The target is an LTXXQ motif family protein from Noviherbaspirillum humi, possibly a single domain of it.

Target sequence: MHPVFRALHVSDMQREQIQNIGRNQAARLNDLYRTLASAKTALAALTRNGQFHDTQAKPHTDRLGAAMAEIALVRARSESEVIALLTPQQRQRLDQLRRQGTLDPATSIE

The site is a mostly helical surface that mixes hydrophobic patches with charged side chains. A 77-residue minibinder meets it mainly with its first helix and third strand.

Starting binder: MSFFDEILIKEMLKDDSDAVVILYSNGKAYRITASDMDKVDFSKVLRNADDFFIVPVDDEDDVEDYIEPYSPYLFKR

Backbone model:
């Protein structure tokens, strides 16, 4: 069990729903990250050969930007769906844990 | 980064052909493969992280200069 699930007292239904959101997006996100890596590799190749021109780079920068934007959207939407599954008390507790984790790496979750 | 990011990473790293690179604001990065996941304390790794990327294992040369794979702080005790 993930420690945050215990600290928030999430129900079995909430836990399964959160994990389903993650499972449902994993393949799409992997695909997007592979597109991002491929675009970066293609741009590096143009730079390495010394014949960089914007017209040759444009298709790769277009797909790089599109992949980055979609990754940001999918991750943000998915996290919003997760937060919507929580009660107000759980959200307040989650905010408390985030502040503690950001400021003190040794803080434990109970 | 959030606890949901850890869930996403674990779902995405079920494939041995991929690794996650964790990025920090000081310019450092850590690379974690599927085979390393049980050895790493993700609560420590993600606490101060800025972002993550999934990369194919074959692209290690592009990120290897920034990786510290053997930090004792990151491994479970």
């Amino acid at each position: 069990m993930h420690p945050v699930f215990r600290a928030l007292h999430v129900s079995d239904m909430q836990r399964e729903q959160i994990q389903n959101i993650g499972r449902n997006q994993a393949a799409r996100l992997n695909d997007l990250y592979r597109t991002l890596a491929s675009a970066k590799t293609a741009l590096a190749a143009l730079t390495r050969n010394g014949q960089f021109h914007d017209t040759q780079a444009k298709p790769h920068t277009d797909r790089l930007g599109a992949a980055m934007a979609e990754i940001a959207l999918v991750r943000a939407r998915s996290e919003s769906e997760v937060i919507a599954l929580l009660t107000p008390q759980q959200r307040q507790r989650l905010d408390q844990l985030r502040r503690q984790g950001t400021l003190d790496p040794a803080t434990s979750i109970e | 980064m959030s606890f949901f990011d850890e869930i996403l990473i674990k779902e995405m790293l079920k494939d041995d052909s991929d690794a996650v690179v964790i990025l920090y604001s000081n310019g450092k990065a850590y690379r974690i493969t599927a085979s390393d996941m049980d050895k790493v304390d993700f609560s420590k790794v993600l606490r101060n992280a800025d972002d993550f990327f999934i990369v194919p294992v074959d692209d290690e040369d592009d990120v290897e200069d920034y990786i510290e794979p053997y930090s004792p702080y990151l491994f479970k005790r």

The structures here are models, so every effect on binding is a prediction rather than a measurement. Each round mutates the binder and compares it with the reference, the best design so far.

## Round 1: F4L, M12L, R47K

On the binder's first helix, F4 lies among target I18, I21, G22, S78, E79 and V82, while M12 spans target A26, L29, N30 and Y33. Third-helix R47 touches target G101. What should we expect from F4L, M12L and R47K?

Result: The variant greatly underperforms in silico, and its pose shifts. L4 loses target I18, I21 and E79, and L12 loses target A26 and L29. Branched leucine may lack methionine's reach, though no mutation is tested alone.

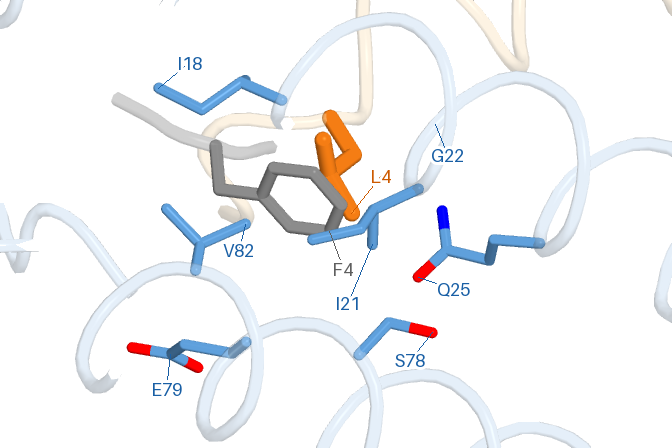
F4L near target I18, G22 and V82, with the old side chain gray, the new one orange and target residues blue. The close-ups each come from a single predicted structure, whose polar contacts are dashed; the text goes by what most predictions agree on, which may be fewer bonds.

## Round 2: D15Q, F52Y, D59Y

First-helix D15 has no steady partner, strand residue F52 touches target Y33 and R75, and fourth-helix D59 grazes target A37 and T41. How do D15Q, F52Y and D59Y fare?

Result: They are computed to be favorable, and all three enter the reference. In a shifted pose, Q15 hydrogen-bonds to the target backbone at R23 and A27, Y52 keeps target R75, and Y59 covers target A37, S38 and T41. Binder D16 and D62 also engage target R34 and T41, respectively. Replacing two short, nearly idle aspartates plausibly extends the interface.

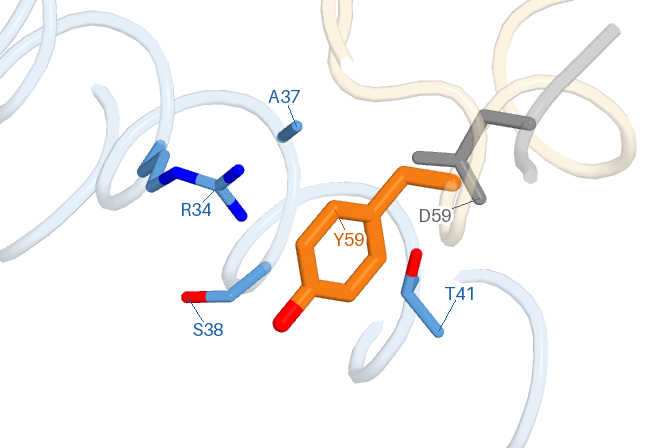
D59Y beside target R34, A37, S38 and T41.

## Round 3: S2G, Y52H, Y66W

Binder S2 brushes target E79, Y52 rests against target R75, and loop residue Y66 has no stable contact. What follows from S2G, Y52H and Y66W?

Result: This set underperforms in silico. W66 reaches target A37 and K40 and hydrogen-bonds to T41, but H52 lets go of the target, and binder D16 loses its salt bridge. The new patch apparently cannot repay the losses.

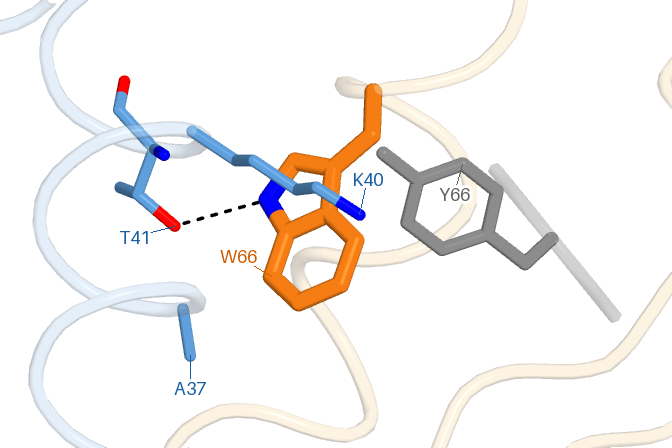
Y66W near target A37, K40 and T41, with the old binder overlaid on the new pose.

## Round 4: E6R, K44R, F53M

Binder E6 hydrogen-bonds to target H2, K44 skims target E110, and F53 sits against target Y33 and L36. Where do E6R, K44R and F53M take us?

Result: The computed outcome is about even, so the reference stays. R6 still touches target H2 without the hydrogen bond, and flexible M53 adds target A37 and K40. Binder D62 loses its hydrogen bond, so gains and losses may cancel.

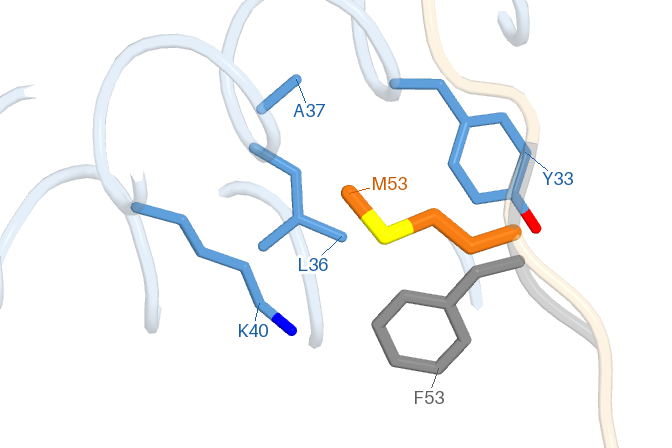
F53M beside target Y33, L36, A37 and K40.

## Round 5: L8I, R47Y

First-helix L8 touches target G22 and L29, while R47 hydrogen-bonds to the backbone of target G101. What happens with L8I and R47Y?

Result: The pair is computed to be unfavorable. Y47 keeps the hydrogen bond and adds packing against target G101, D104 and P105, but I8 loses target L29. Isoleucine branches closer to the backbone than leucine, which may spoil the fit.

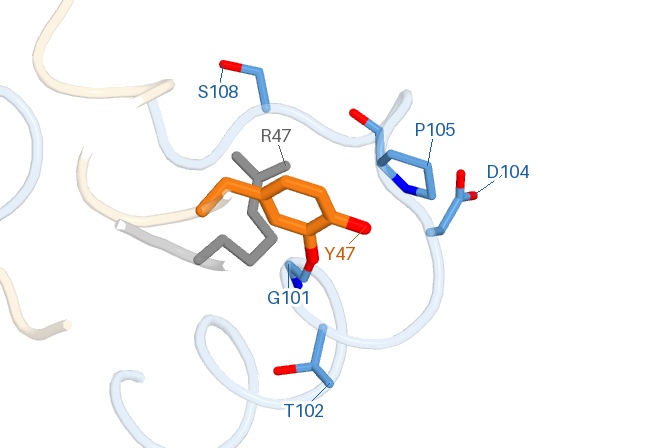
R47Y near target G101, D104 and P105.

## Round 6: I7E, Q15M

Binder I7 leans on target F5, and Q15 bonds to the target backbone while touching target A26 and A27. How does the design respond to I7E and Q15M?

Result: It underperforms in silico by a wide margin. Neither new residue holds a steady contact. A likely explanation is that charged glutamate suits a phenyl ring poorly, while methionine lacks glutamine's hydrogen-bonding amide.

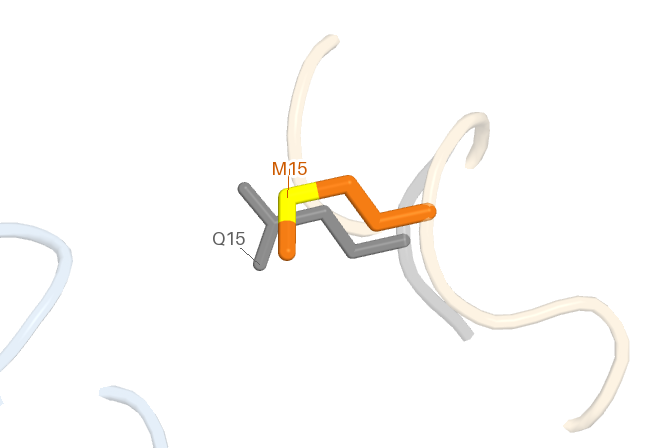
Q15M, with the old binder overlaid on the new pose and no target residue close enough to draw.

## Round 7: F4Y, E11D

Binder F4 nestles among target I18, I21, G22, S78 and V82, and E11 lies along target G22 and R23. What do F4Y, adding a hydroxyl, and E11D, removing a methylene, do?

Result: Together they are computed to be strongly unfavorable. Y4 touches only target S78, E79 and V82, and D11 scarcely reaches its partners. Binder M12 and Q15 each lose a hydrogen bond, suggesting that small changes can unsettle contacts along the helix.

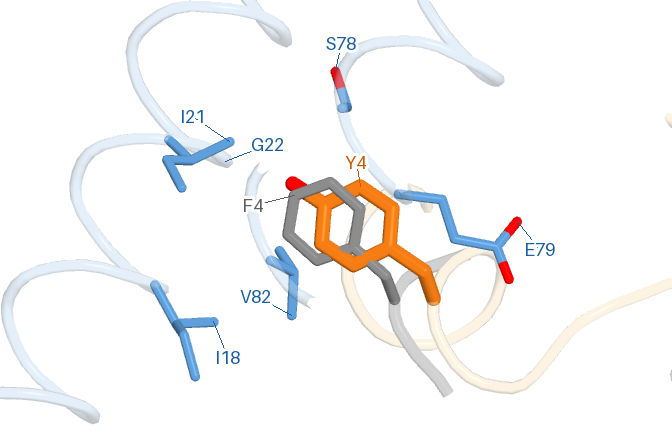
F4Y with target I18, I21, S78, E79 and V82.

## Round 8: I7Q, L8M

Binder I7 meets target F5, and its neighbor L8 meets target G22 and L29. What would you predict for I7Q and L8M?

Result: The variant falls far behind, underperforming in silico. M8 retains both partners and adds target Q25, whereas Q7 leaves target F5 and only grazes I18 and Q19. As in round 6, polarity at position 7 is a reasonable suspect.

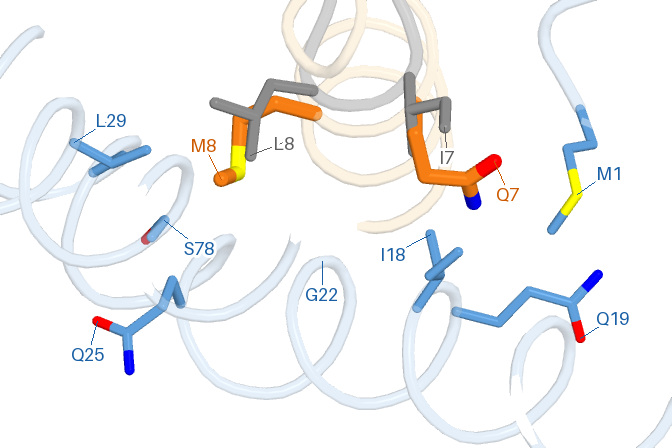
L8M and I7Q near target I18, Q19, G22, Q25 and L29.

## Round 9: D16H, Y52S, P56Y

Loop residue D16 forms a salt bridge with target R34. On the binder's third strand, P56 touches that same arginine and Y52 touches target R75. What comes of D16H, Y52S and P56Y?

Result: The change is computed to be highly unfavorable. All three arginine contacts vanish, the pose shifts, and binder D51 and F53 lose their partners too. The strand seems to depend on several contacts that support one another.

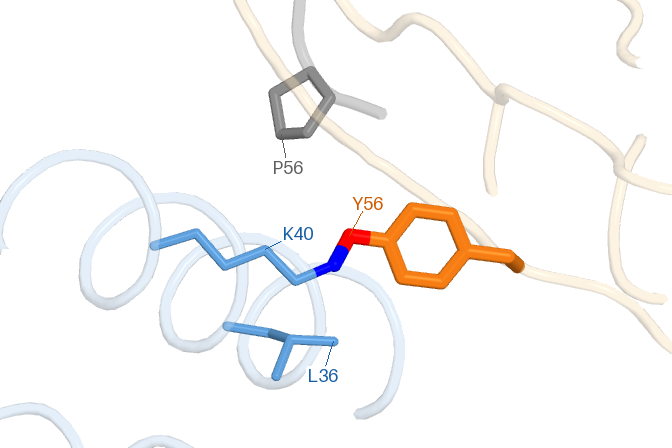
P56Y near target L36 and K40, with the old binder overlaid on the new pose.

## Round 10: Q15M, D16E, D51W

Binder Q15 bonds to the target backbone, while D16 and D51 pair with target R34 and R75, respectively. How do Q15M, D16E and D51W compare?

Result: They underperform badly in silico. M15 still touches target A26 and A27 but makes no hydrogen bonds, E16 disengages, and W51 finds target I109 in a shifted pose. Nonpolar contact probably cannot replace the lost hydrogen bonds and salt bridges.

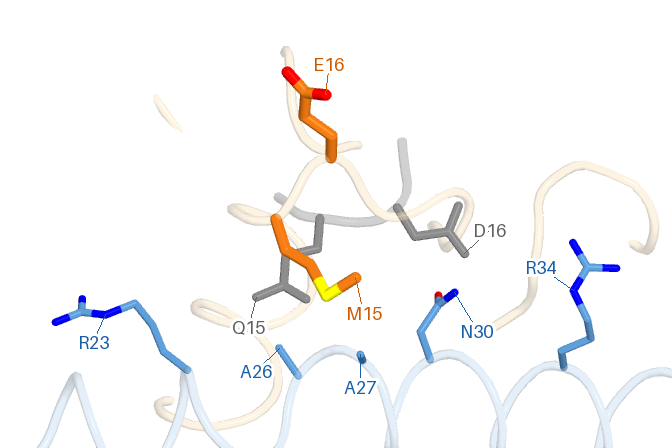
Q15M and D16E near target R23, A26, A27, N30 and R34.

## Round 11: Q15H, D41R, Y52N

Binder Q15 bonds to the backbone of target R23 and A27, loop residue D41 has no steady partner, and Y52 lies against target R75. What about Q15H, D41R and Y52N?

Result: This trio is computed to be very unfavorable. H15 keeps the packing without the hydrogen bonds, R41 stays unengaged, and N52 trades target R75 for a backbone hydrogen bond with target K40. The pose shifts, perhaps because two anchors loosen together.

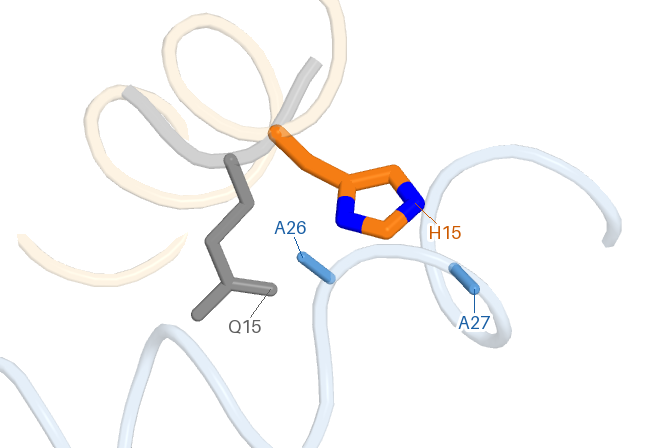
Q15H beside target A26 and A27, with the old binder overlaid on the new pose.

## Round 12: E11K, K44R, D62E

Binder E11 touches target G22 and R23, K44 brushes target E110, and D62 has a hydrogen bond to target T41 and a salt bridge to target R48. What is the effect of E11K, K44R and D62E?

Result: The design underperforms severely in silico. Its placement on the target is too uncertain for contacts to explain why. Repulsion between K11 and target R23 is only a conjecture.

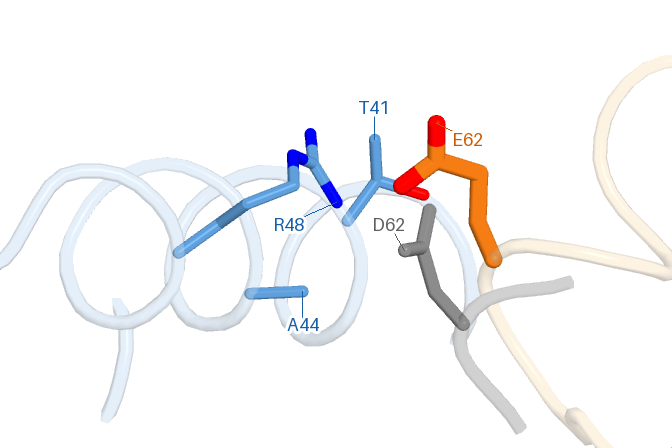
D62E with target T41, A44 and R48.

## Round 13: F4V, L46V

The ring of binder F4 contacts target I18, I21, G22, S78 and V82, while third-helix L46 has no steady target contact. What happens when F4V and L46V shrink both?

Result: The pair outperforms the reference in silico and is carried forward. Binder V4 touches just target S78 and E79, but L8 gains target R75, and R47 gains target H2 and P3. Less bulk may let other residues settle against the target, although an indirect effect of L46V is also possible.

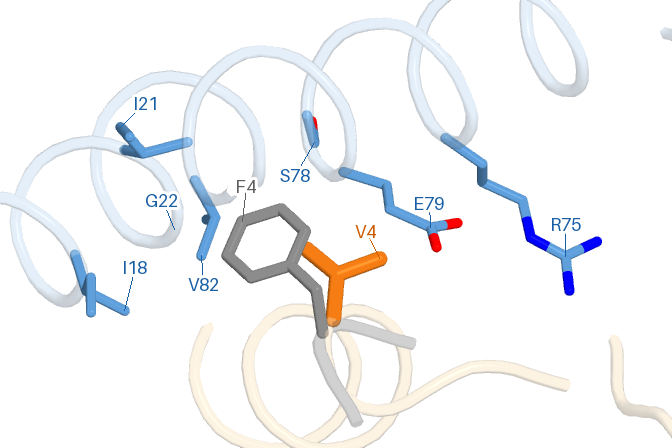
F4V with target I18, R75, S78, E79 and V82.

## Round 14: V21L, D58E

First-strand V21 makes no steady target contact, and fourth-helix D58 pairs with target R34. How does lengthening both, through V21L and D58E, play out?

Result: It is computed to be unfavorable. E58 preserves the salt bridge and L21 remains off the interface, while binder Q15 loses its bond to target A27. The contacts offer no clear explanation.

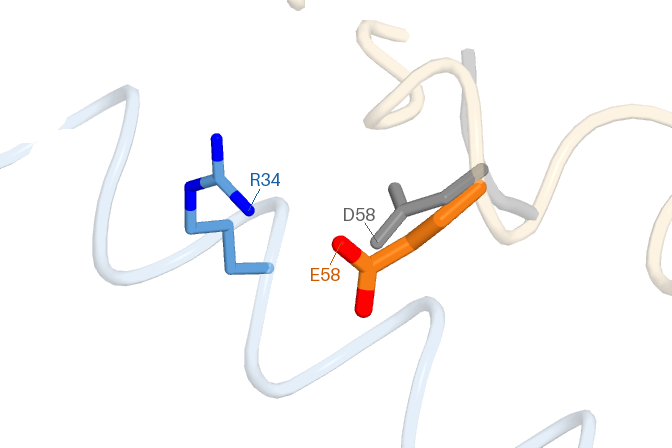
D58E beside target R34.

## Round 15: S2E, D5S, D16E

Binder S2 hydrogen-bonds to target E79, D5 pairs with target R75, and D16 now touches target N30. What do you expect of S2E, D5S and D16E?

Result: The variant underperforms heavily in silico, with a shifted pose. Neither glutamate holds a steady contact, and S5 hardly reaches target R75. Losing that salt bridge and placing an acid near target E79 could both contribute.

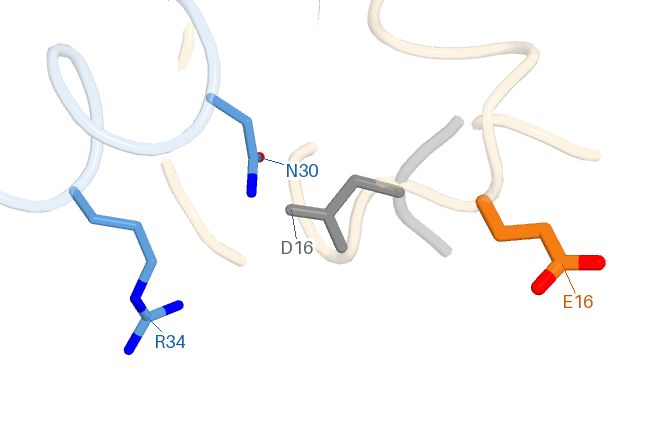
D16E near target N30 and R34.

## Round 16: D5W, D16T, D62M

Binder aspartates D5, D16 and D62 engage target R75, N30 and T41, respectively. What if D5W, D16T and D62M replace them?

Result: The exchange is computed to be unfavorable. As the pose shifts, W5 spreads over target L29, Y33, I71 and R75, T16 hydrogen-bonds to target N30, and M62 moves to target A37 and K40. These gains may not cover the loss of D5's salt bridge and D62's hydrogen bond.

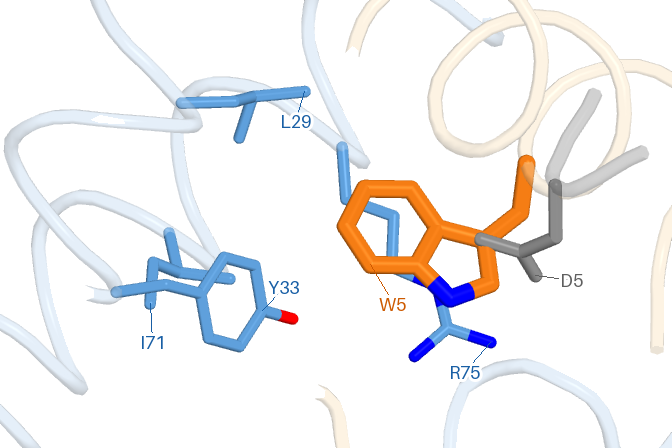
D5W among target L29, Y33, I71 and R75.

## Round 17: F3N, Q15V, F53M

Binder F3 sits among target H2, V4, F5, V82, I83 and L94. Binder Q15 bonds to the target backbone, and F53 touches target Y33. Where do F3N, Q15V and F53M lead?

Result: The design greatly underperforms in silico and adopts a different pose. N3 has no steady partner, V15 lands on target K40, and M53 on target A26 and N30. Since F53M appears in the neutral set of round 4, the other two mutations are likelier causes.

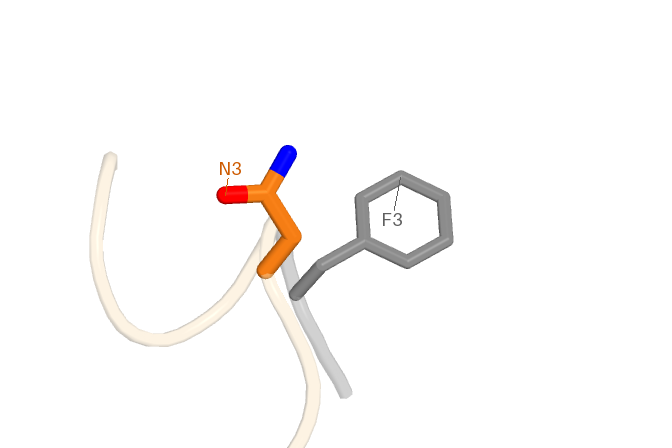
F3N, with the old binder overlaid on the new pose and no target residue within drawing range.

## Round 18: V4F, Y52F, Y59S

Binder V4 touches target S78 and E79, Y52 touches target R75, and Y59 covers target A37, S38 and T41. How do two reversions, V4F and Y52F, fare alongside Y59S?

Result: The combination is computed to be strongly unfavorable. F4 regains its hydrophobic neighbors and F52 keeps target R75, but S59 disengages and binder D62 loses target T41. This suggests that Y59 helps seat the fourth helix, though the reversions may also matter.

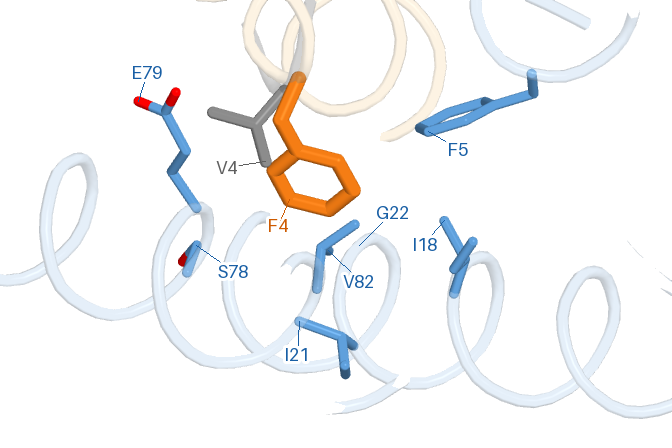
V4F among target F5, I18, I21, G22, S78 and V82.

## What the predictions favor

The best design comes from round 13. It carries F4V, D15Q, L46V, F52Y and D59Y, has a confidently modeled interface, and far outperforms the start in silico.

Final binder: MSFVDEILIKEMLKQDSDAVVILYSNGKAYRITASDMDKVDFSKVVRNADDYFIVPVDYEDDVEDYIEPYSPYLFKR

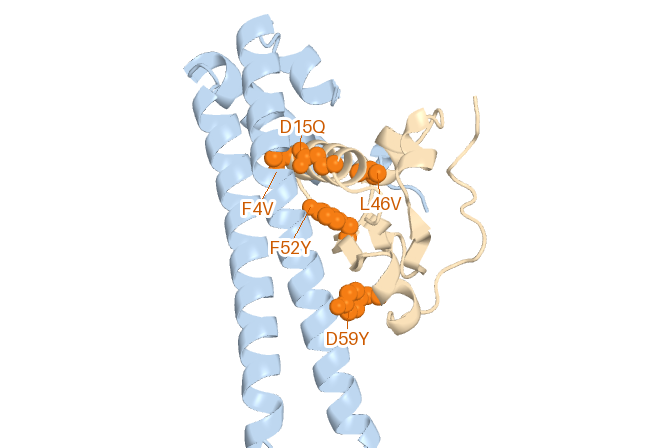
The final complex, with the target pale blue, the binder pale orange and side chains that differ from the start as orange spheres.

Because mutations always come in groups, preferences at single positions are inferences. On the binder's first helix, the predictions favor a hydrophobic face: aromatic F3 against target F5, V82 and L94, nonpolar I7 beside target F5, and L8 and M12 reaching target L29. Compact valine is accepted at position 4. Around that face they favor specific polar partners, with the amide of Q15 bonding to the target backbone and the acids D5 and D51 pairing with target R75.

Farther along the binder, they favor aromatic Y52 against target R75, hydrophobic residues at 53 and 54 against target Y33, and D58 beside target R34. Aromatic Y59 and hydrogen-bonding D62 extend the interface to target T41.

The predictions argue against polar residues at binder positions 3 and 7, small polar residues at 52 and 59, and replacing Q15. They also caution against assuming that a conservative swap is harmless, or trading a salt bridge to target R75 for a bulky side chain just because it touches more surface.